# Fitting a helical minibinder to an acidic carrier domain

The site on this Actinomycetota carrier domain-containing protein posed a mixed chemical problem: exposed hydrophobic side chains lay among many carboxylates and a few basic groups. A binder had to cover the greasy surface while accommodating the charges around it.

Target sequence: MANVDSSVDESVKEAVTEALALDDDEVTMESTLMNDLGAESIDLLDILFRIEKSTGVKIEASDLGDYIQGGIPDDEFSDDSEVITAKGAEHLAKIMPQLDPSDVEGSVKADEVIGLFTVQNLVDLVKSRANRAA

Starting binder, 75 residues: QEEEEEAREIFAALFLRKVERIRSRRSRFFSDAEEIDLLIERFRRLFRRFLSIQSGGGLFGRLLRRFFFRFFRRR

Backbone model:
């Protein structure tokens, strides 16, 4: 247990709220950053910057992509049409537990996965990176 | 060089759209000097992160680059 530390949950929610100029009651842990809250690509960069400032945990956009892909080779994660495979969907369901892999496999393209990423998923990533520093 | 200038133009358009969205959602105003300094610093830091996406390899690096430019093409 670290000494006094800000809640990562609250820091991430605040970063999202401020980056998107939303009210506190518009953001939940289950909200998707892009599909529900209207984040655009530049907003994701802003959110990651704000998280670094409030928590000290630096997450590059490339780190987000690596987290999503989980070290699975490109041709095993998605097919020639960039559609998520069964193997990719199974991995995504582990890091994004709100997803049903049967709804993802064959239906979701790799570049659409980020649109399903929630505030909770981002919190889990931040906590993962913070624990490695310990 | 020419790729960096194009990326800067694309990013500046995205950044200005973001600034406009923020201003339209918030009716509060702060001093102009303070707001401008924060915007310039934010632009510089976000642009640096944006460039790192363009230089990244791998499947997700390529997909993230396409994802970012998709919104620019809505015009």
């Amino acid at each position: 247990m670290a000494n006094v530390d800000s809640s990562v949950d609250e820091s991430v929610k605040e970063a999202v709220t401020e980056a998107l100029a939303l009210d506190d009651d518009e953001v939940t842990m289950e909200s998707t950053l892009m599909n529900d809250l209207g984040a655009e690509s530049i907003d994701l960069l802003d959110i990651l910057f704000r998280i670094e400032k409030s928590t000290g945990v630096k997450i590059e956009a490339s780190d987000l992509g690596d987290y999503i892909q989980g070290g699975i080779p490109d041709d095993e994660f998605s097919d020639d049409s960039e559609v998520i495979t069964a193997k990719g969907a199974e991995h995504l369901a582990k890091i994004m537990p709100q997803l049903d892999p049967s709804d993802v496999e064959g239906s979701v393209k790799a570049d659409e996965v980020i649109g399903l990423f929630t505030v909770q998923n981002l919190v889990d990533l931040v906590k993962s990176r913070a624990n490695r520093a310990a | 060089q020419e790729e960096e200038e194009e990326a800067r133009e694309i990013f500046a358009a995205l950044f200005l759209r973001k600034v406009e969205r923020i201003r339209s959602r918030r009716s509060r105003f702060f001093s102009d000097a303070e707001e401008i300094d924060l915007l310039i610093e934010r632009f510089r830091r976000l642009f640096r992160r944006f460039l790192s996406i363009q230089s990244g390899g791998g499947l997700f690096g390529r997909l993230l680059r396409r994802f970012f430019f998709r919104f620019f093409r809505r015009r």

All structures and binding effects here were model predictions, and experiments might show otherwise. Each round modified the running best, initially the starting binder. Substitutions always name binder residues.

## Round 1: F60A and F68L

In helix 3, F60 lay against target G65 and I68, and F68 against target S41 and L45. The variant's predicted affinity came out about even with the running best, which stayed in place. Its pose was too uncertain to show whether these rings were dispensable.

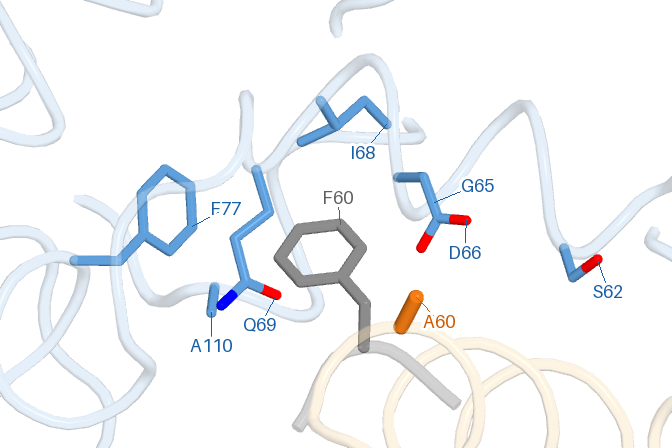
F60A near target G65, I68 and Q69, with the old side chain gray, the new one orange and target residues blue. Here and below, any dashes link polar atoms that lie close in one sampled model; only those that persist from model to model count as bonds in the text.

## Round 2: F11Y and R26F

F11 in helix 1 touched target I42, while loop residue R26 paired with target E18 and touched A21. Predicted binding worsened. No reliable pose emerged, so losing the salt bridge was only a possible cause.

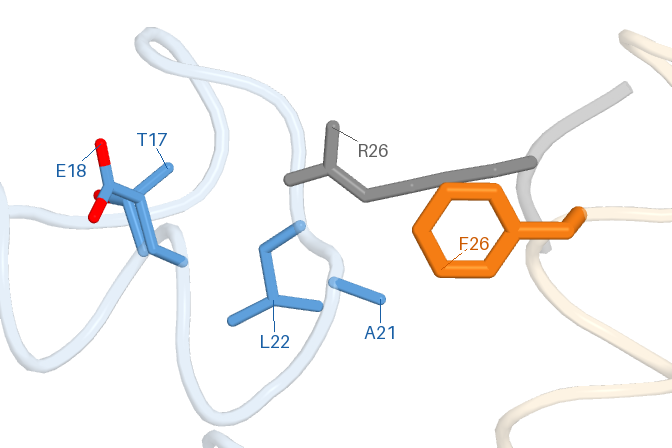
R26F near target E18 and A21.

## Round 3: R62Y and F68T

R62 in helix 3 formed a salt bridge with target D74, and F68 covered target S41 and L45. The substitutions left the modelled interaction about as strong and were not kept. An uncertain pose prevented a structural explanation.

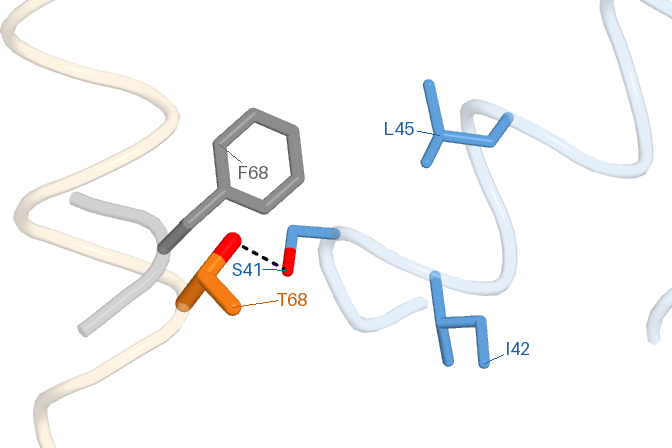
F68T near target S41, I42 and L45.

## Round 4: R42I and F71L

R42 in helix 2 sat near the like-charged target R50, and F71 in helix 3 grazed target E40. When both were replaced, predicted binding was essentially unchanged, and the running best stood. Neither new residue held a contact, although binder F50 reached target L45. Removing the repulsion apparently did not suffice.

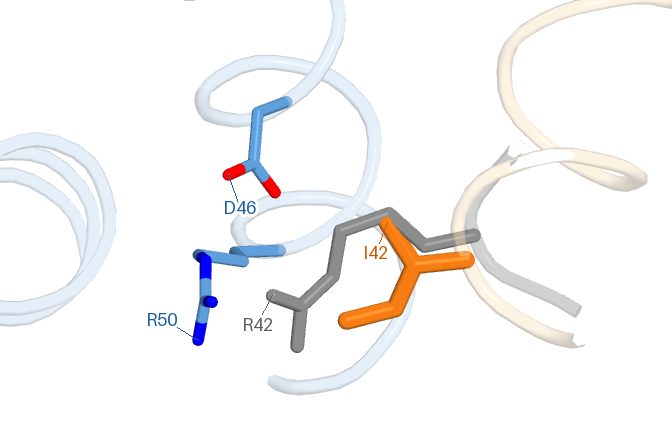
R42I near target D46 and R50.

## Round 5: R26E and F71Q

These replaced the arginine paired with target E18 and the ring skimming target E40. Binding held steady, per the model, and neither was adopted. The variant could not be placed reliably, leaving the result unexplained.

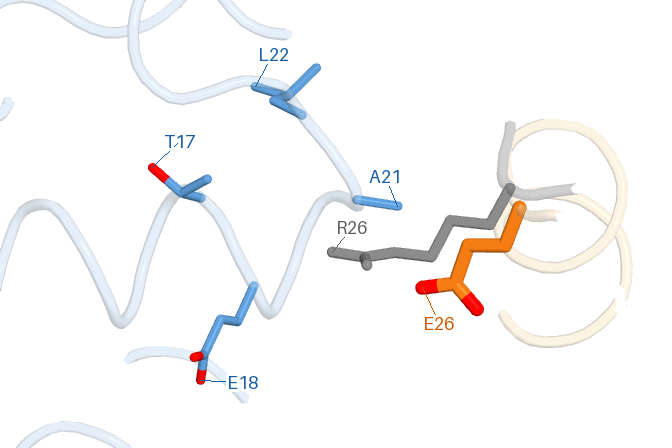
R26E near target E18 and A21.

## Round 6: R42Q and F71D

The outgoing residues were again the arginine near target R50 and the phenylalanine beside target E40. Against the running best, the pair raised predicted affinity greatly, and both were carried forward.

Q42 hydrogen-bonded to target D46. D71 hydrogen-bonded to the backbone and side chain of target S41, despite the nearby charge of E40, and binder R49 gained contact with target L48. Since isoleucine and leucine had brought no gain here, well-placed hydrogen bonds probably mattered, though neither substitution was tested alone.

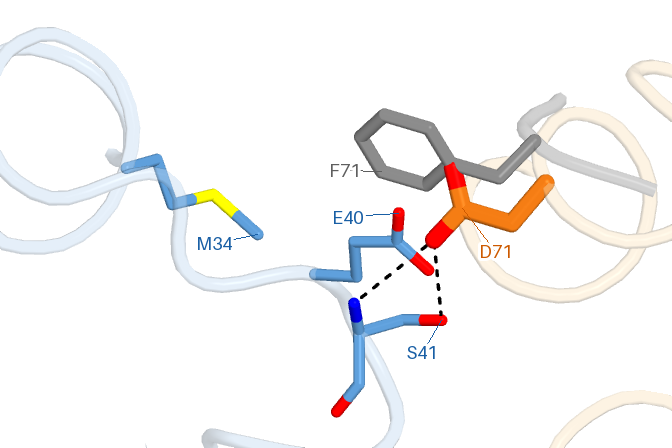
F71D near target M34, E40 and S41.

## Round 7: R17A, K18H and R49S

In helix 1, R17 now only brushed target E40, while K18 bridged target D43 and D46, bonded to the A19 backbone and touched I42. R49 in helix 2 engaged target L48, F49, E52, I59 and E60. The variant came out behind in predicted affinity.

A17 made no steady contact, H18 replaced the salt bridges with hydrogen bonds, and S49 touched only target L45. Binder I22 and R26 also lost their packing. Giving up long cations beside acidic residues was a plausible cause.

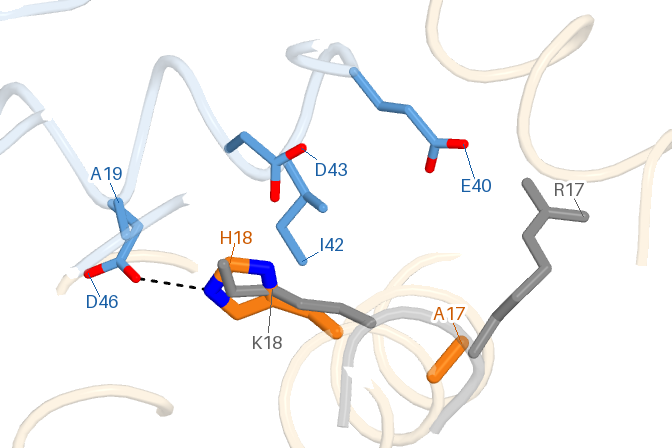
K18H and R17A near target E40, D43 and D46.

## Round 8: I22H and L38F

I22 in helix 1 rested on target L20 and A21, whereas L38 in helix 2 had no lasting contact. Modelled binding worsened. H22 retained only A21, and F38 scarcely reached target R50, so the ring may have offered too little to offset lost packing.

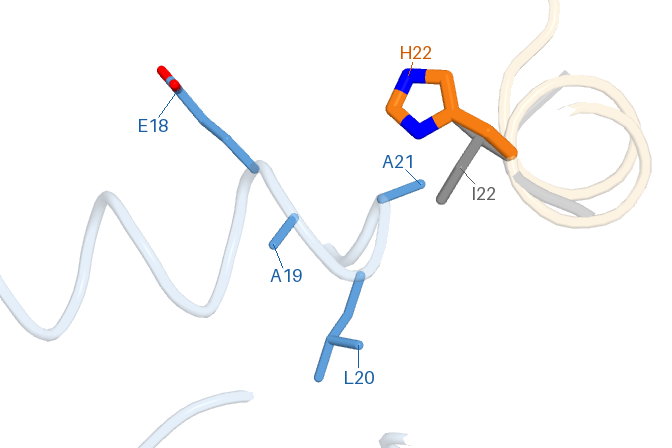
I22H near target L20 and A21.

## Round 9: R17D and L46F

R17 grazed target E40, and L46 in helix 2 sat against target L45 and D46. The substitutions undermined the predicted interaction. D17 held no contact, while F46 traded target L45 for F49. Binder Q42 lost its hydrogen bond and R49 its contact with target L48, suggesting that the ring crowded its neighbors.

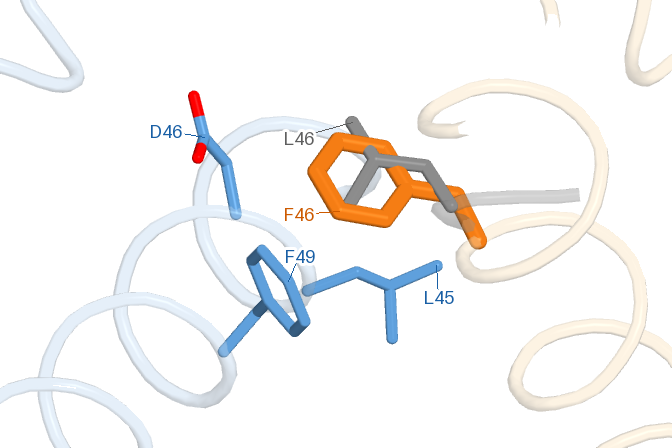
L46F near target L45, D46 and F49.

## Round 10: R49E and I53V

R49 formed salt bridges with target E52 and E60, and I53, also in helix 2, touched target L45 and A61. With both replaced, predicted binding was essentially unchanged, and the pair was set aside. V53 only skimmed A61. E49 approached the like-charged E60 but paired with target K58, which perhaps compensated for the lost bridges.

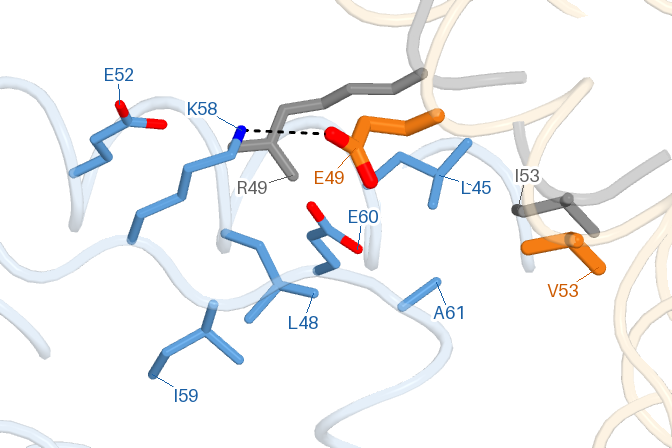
R49E and I53V near target K58, E60 and A61.

## Round 11: R21V, F50E and I53L

R21 in helix 1 bridged target E40 and D43. In helix 2, F50 brushed target L45, and I53 touched L45 and A61. Binding dropped sharply, per the model, and no dependable pose remained. Removing a cation and adding an anion beside this acidic surface could both have contributed.

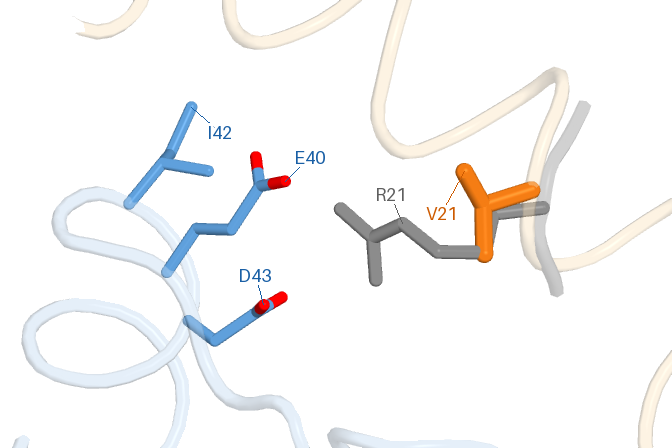
R21V near target E40, I42 and D43.

## Round 12: K18H and R25F

K18 paired with target D43 and D46, while R25 in helix 1 bonded to the target L20 backbone and touched A21. This pair lowered predicted affinity greatly and left the pose uncertain. Both variants containing K18H had lost ground, suggesting that mostly neutral histidine replaced lysine poorly, although the substitution was never isolated.

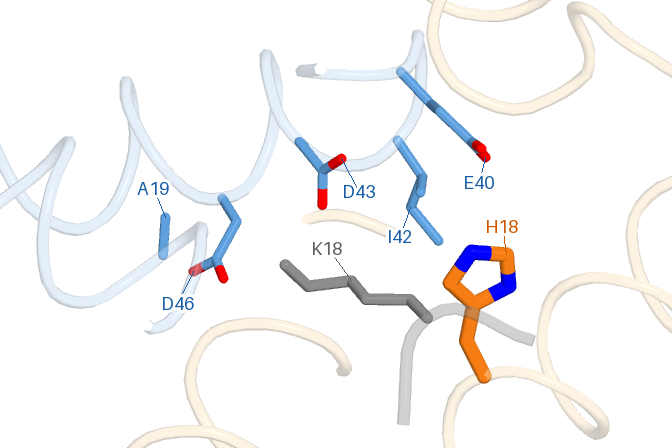
K18H, overlaid on the earlier design's pose, near target D43 and D46.

## Round 13: R26E and F68A

R26 now leaned on target A21, and F68 covered target S41, I42 and L45. The variant's computed affinity came out behind. E26 and A68 merely grazed A21 and S41, respectively, and binder R25 lost its backbone hydrogen bond. Lost hydrophobic coverage may have contributed, though both positions had changed without evident cost in earlier, poorly defined complexes.

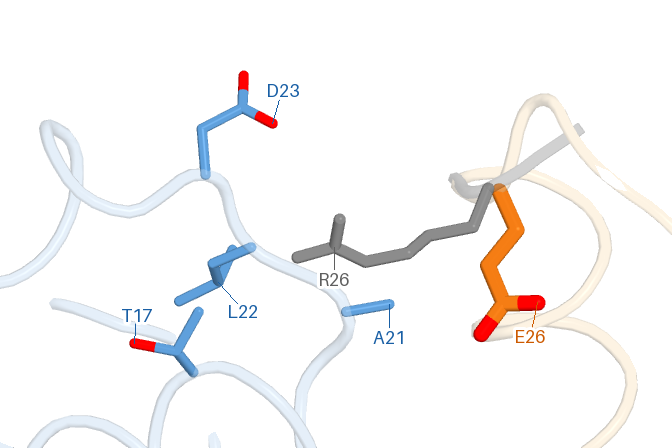
R26E near target A21, L22 and D23.

## Round 14: R45N and L63V

R45 in helix 2 lay on target F49, and L63 in helix 3 on target A110 and D111. Predicted binding improved, and the variant became the running best.

Both smaller residues kept those partners. Elsewhere, binder L46 reached target F49, binder S52 bonded to target E60, and the binder L59 backbone bonded to target Q69. Binder R49 lost its E60 bridge, and binder L64 left target A61. The helices may have settled differently, but the local contacts did not explain the gain.

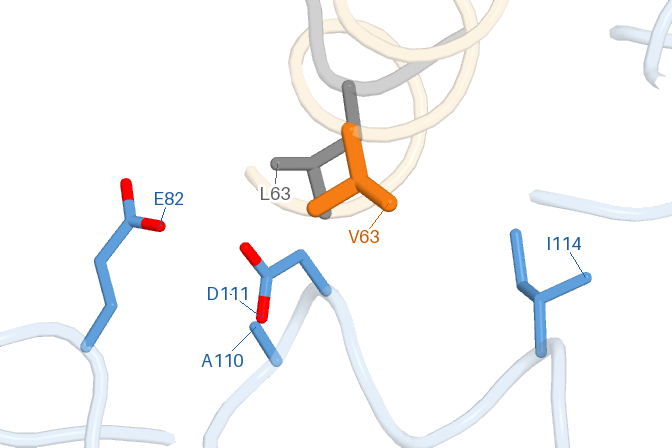
L63V near target A110, D111 and I114.

## Round 15: L38F, V63I and L64F

L38 lacked a steady partner. In helix 3, V63 touched target A110 and D111, and L64 touched target I114. Together the substitutions reinforced the modelled interaction, and all were kept.

F38 lay against target F49 and R50, I63 kept its partners, and F64 spanned target A61, L64, G65 and I114. Binder E41 also paired with target K53, although S52 lost its hydrogen bond. Broader hydrophobic coverage probably helped. F38 had made little contact in round 8, so its fit seemed to depend on its surroundings.

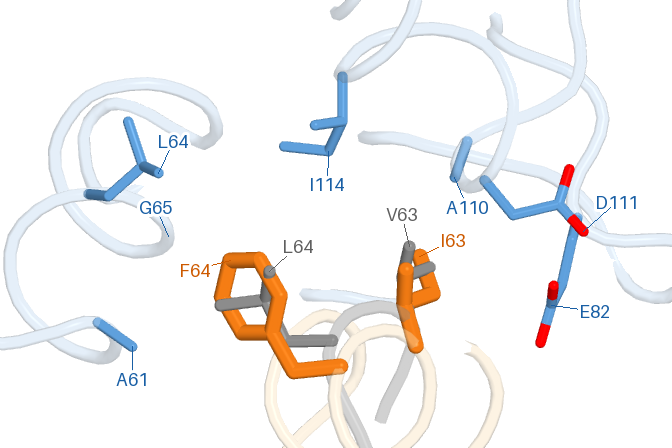
L64F and V63I near target A61, L64, A110 and I114.

## Round 16: R48G, F67Y and F68M

R48 in helix 2 paired with target E60, close to K58. F67 in helix 3 covered target M34, D111 and I114, and F68 covered target S41, I42 and L45. When these substitutions were introduced, predicted binding weakened.

Y67 added a hydrogen bond to the D111 backbone, but G48 made no contact, M68 lost I42, and binder F38 and Q42 left target F49. Those losses, perhaps with glycine loosening the helix, likely outweighed the new bond.

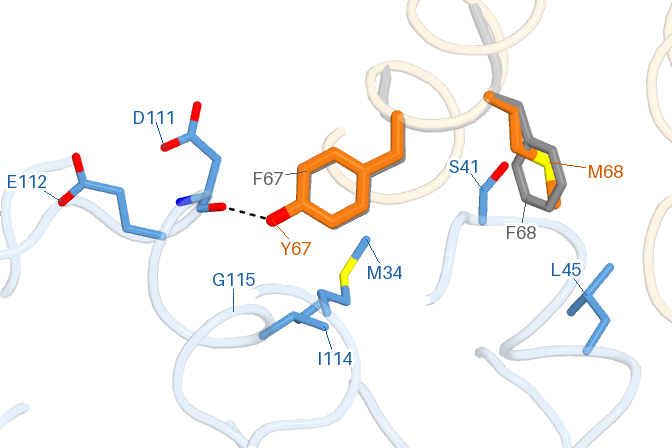
F67Y and F68M near target M34, S41, L45 and D111.

## Round 17: I22H and A33G

I22 rested on target L20 and A21, while A33 in helix 2 had no steady contact. Binding held level, per the model, and the running best remained. G33 found no partner. H22 lost L20 but bonded to the target E18 backbone, a possible compensation absent in round 8.

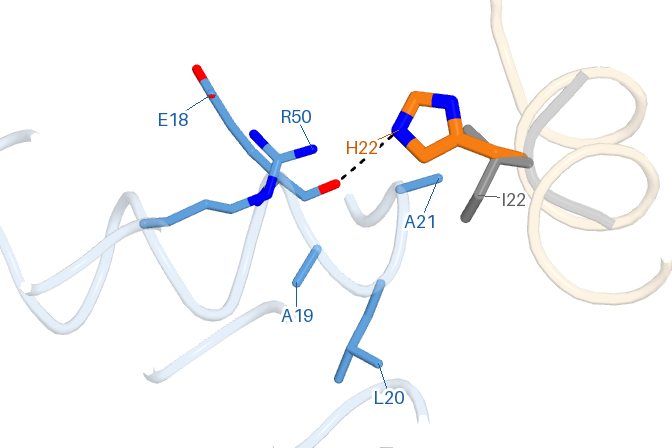
I22H near target E18, L20 and A21.

## Round 18: F67M and R75H

F67 covered target M34, D111 and I114, and terminal R75 had no stable partner. The pair kept predicted affinity near baseline and was not retained. H75 stayed free, while M67 touched target M34, S41 and L44. This new packing perhaps offset binder F60 and F64 leaving target I114, and binder R66 losing its D111 bridge.

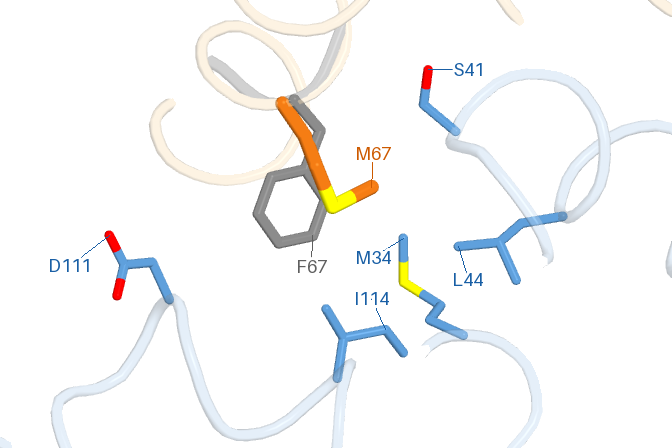
F67M near target M34, S41, L44 and I114.

## The resulting design and what the target wants

The best design came from round 15 and carried L38F, R42Q, R45N, L63I, L64F and F71D relative to the start. It was predicted to bind far better, with a confidently modelled interface.

Final sequence: QEEEEEAREIFAALFLRKVERIRSRRSRFFSDAEEIDFLIEQFRNLFRRFLSIQSGGGLFGRIFRRFFFRDFRRR

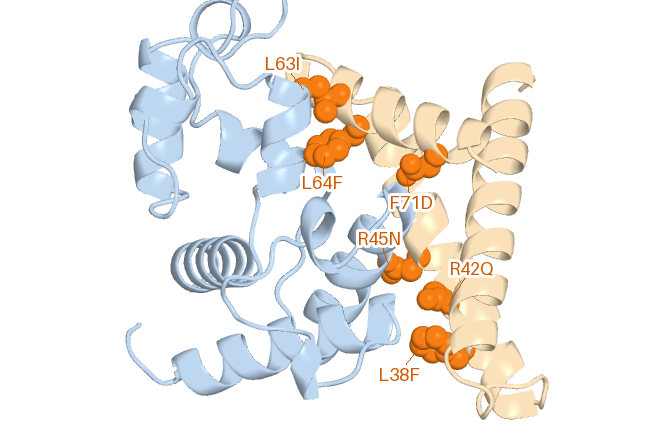
The final complex, with the target pale blue, the binder pale orange and changed side chains as orange spheres.

The predictions favored hydrophobic coverage bordered by well-placed polar groups. Binder F11, F15, L46 and F68 covered target I42, the latter two also reaching L45, while F38 met target F49. Binder F60, I63, F64 and F67 occupied the surface around target G65, A110 and I114. Cationic K18 and R21 suited the acidic patch of target E40, D43 and D46. The largest gain came with glutamine at binder position 42 and aspartate at 71, hydrogen-bonding to target D46 and S41.

Binder positions 22, 49 and 67 tolerated some alternatives that found new partners. The predictions disfavored combinations that removed the cation at 18 or 21, enlarged L46, or stripped the ring from 68 once the pose was well defined. Because substitutions always came in groups, each single-position preference remained an inference.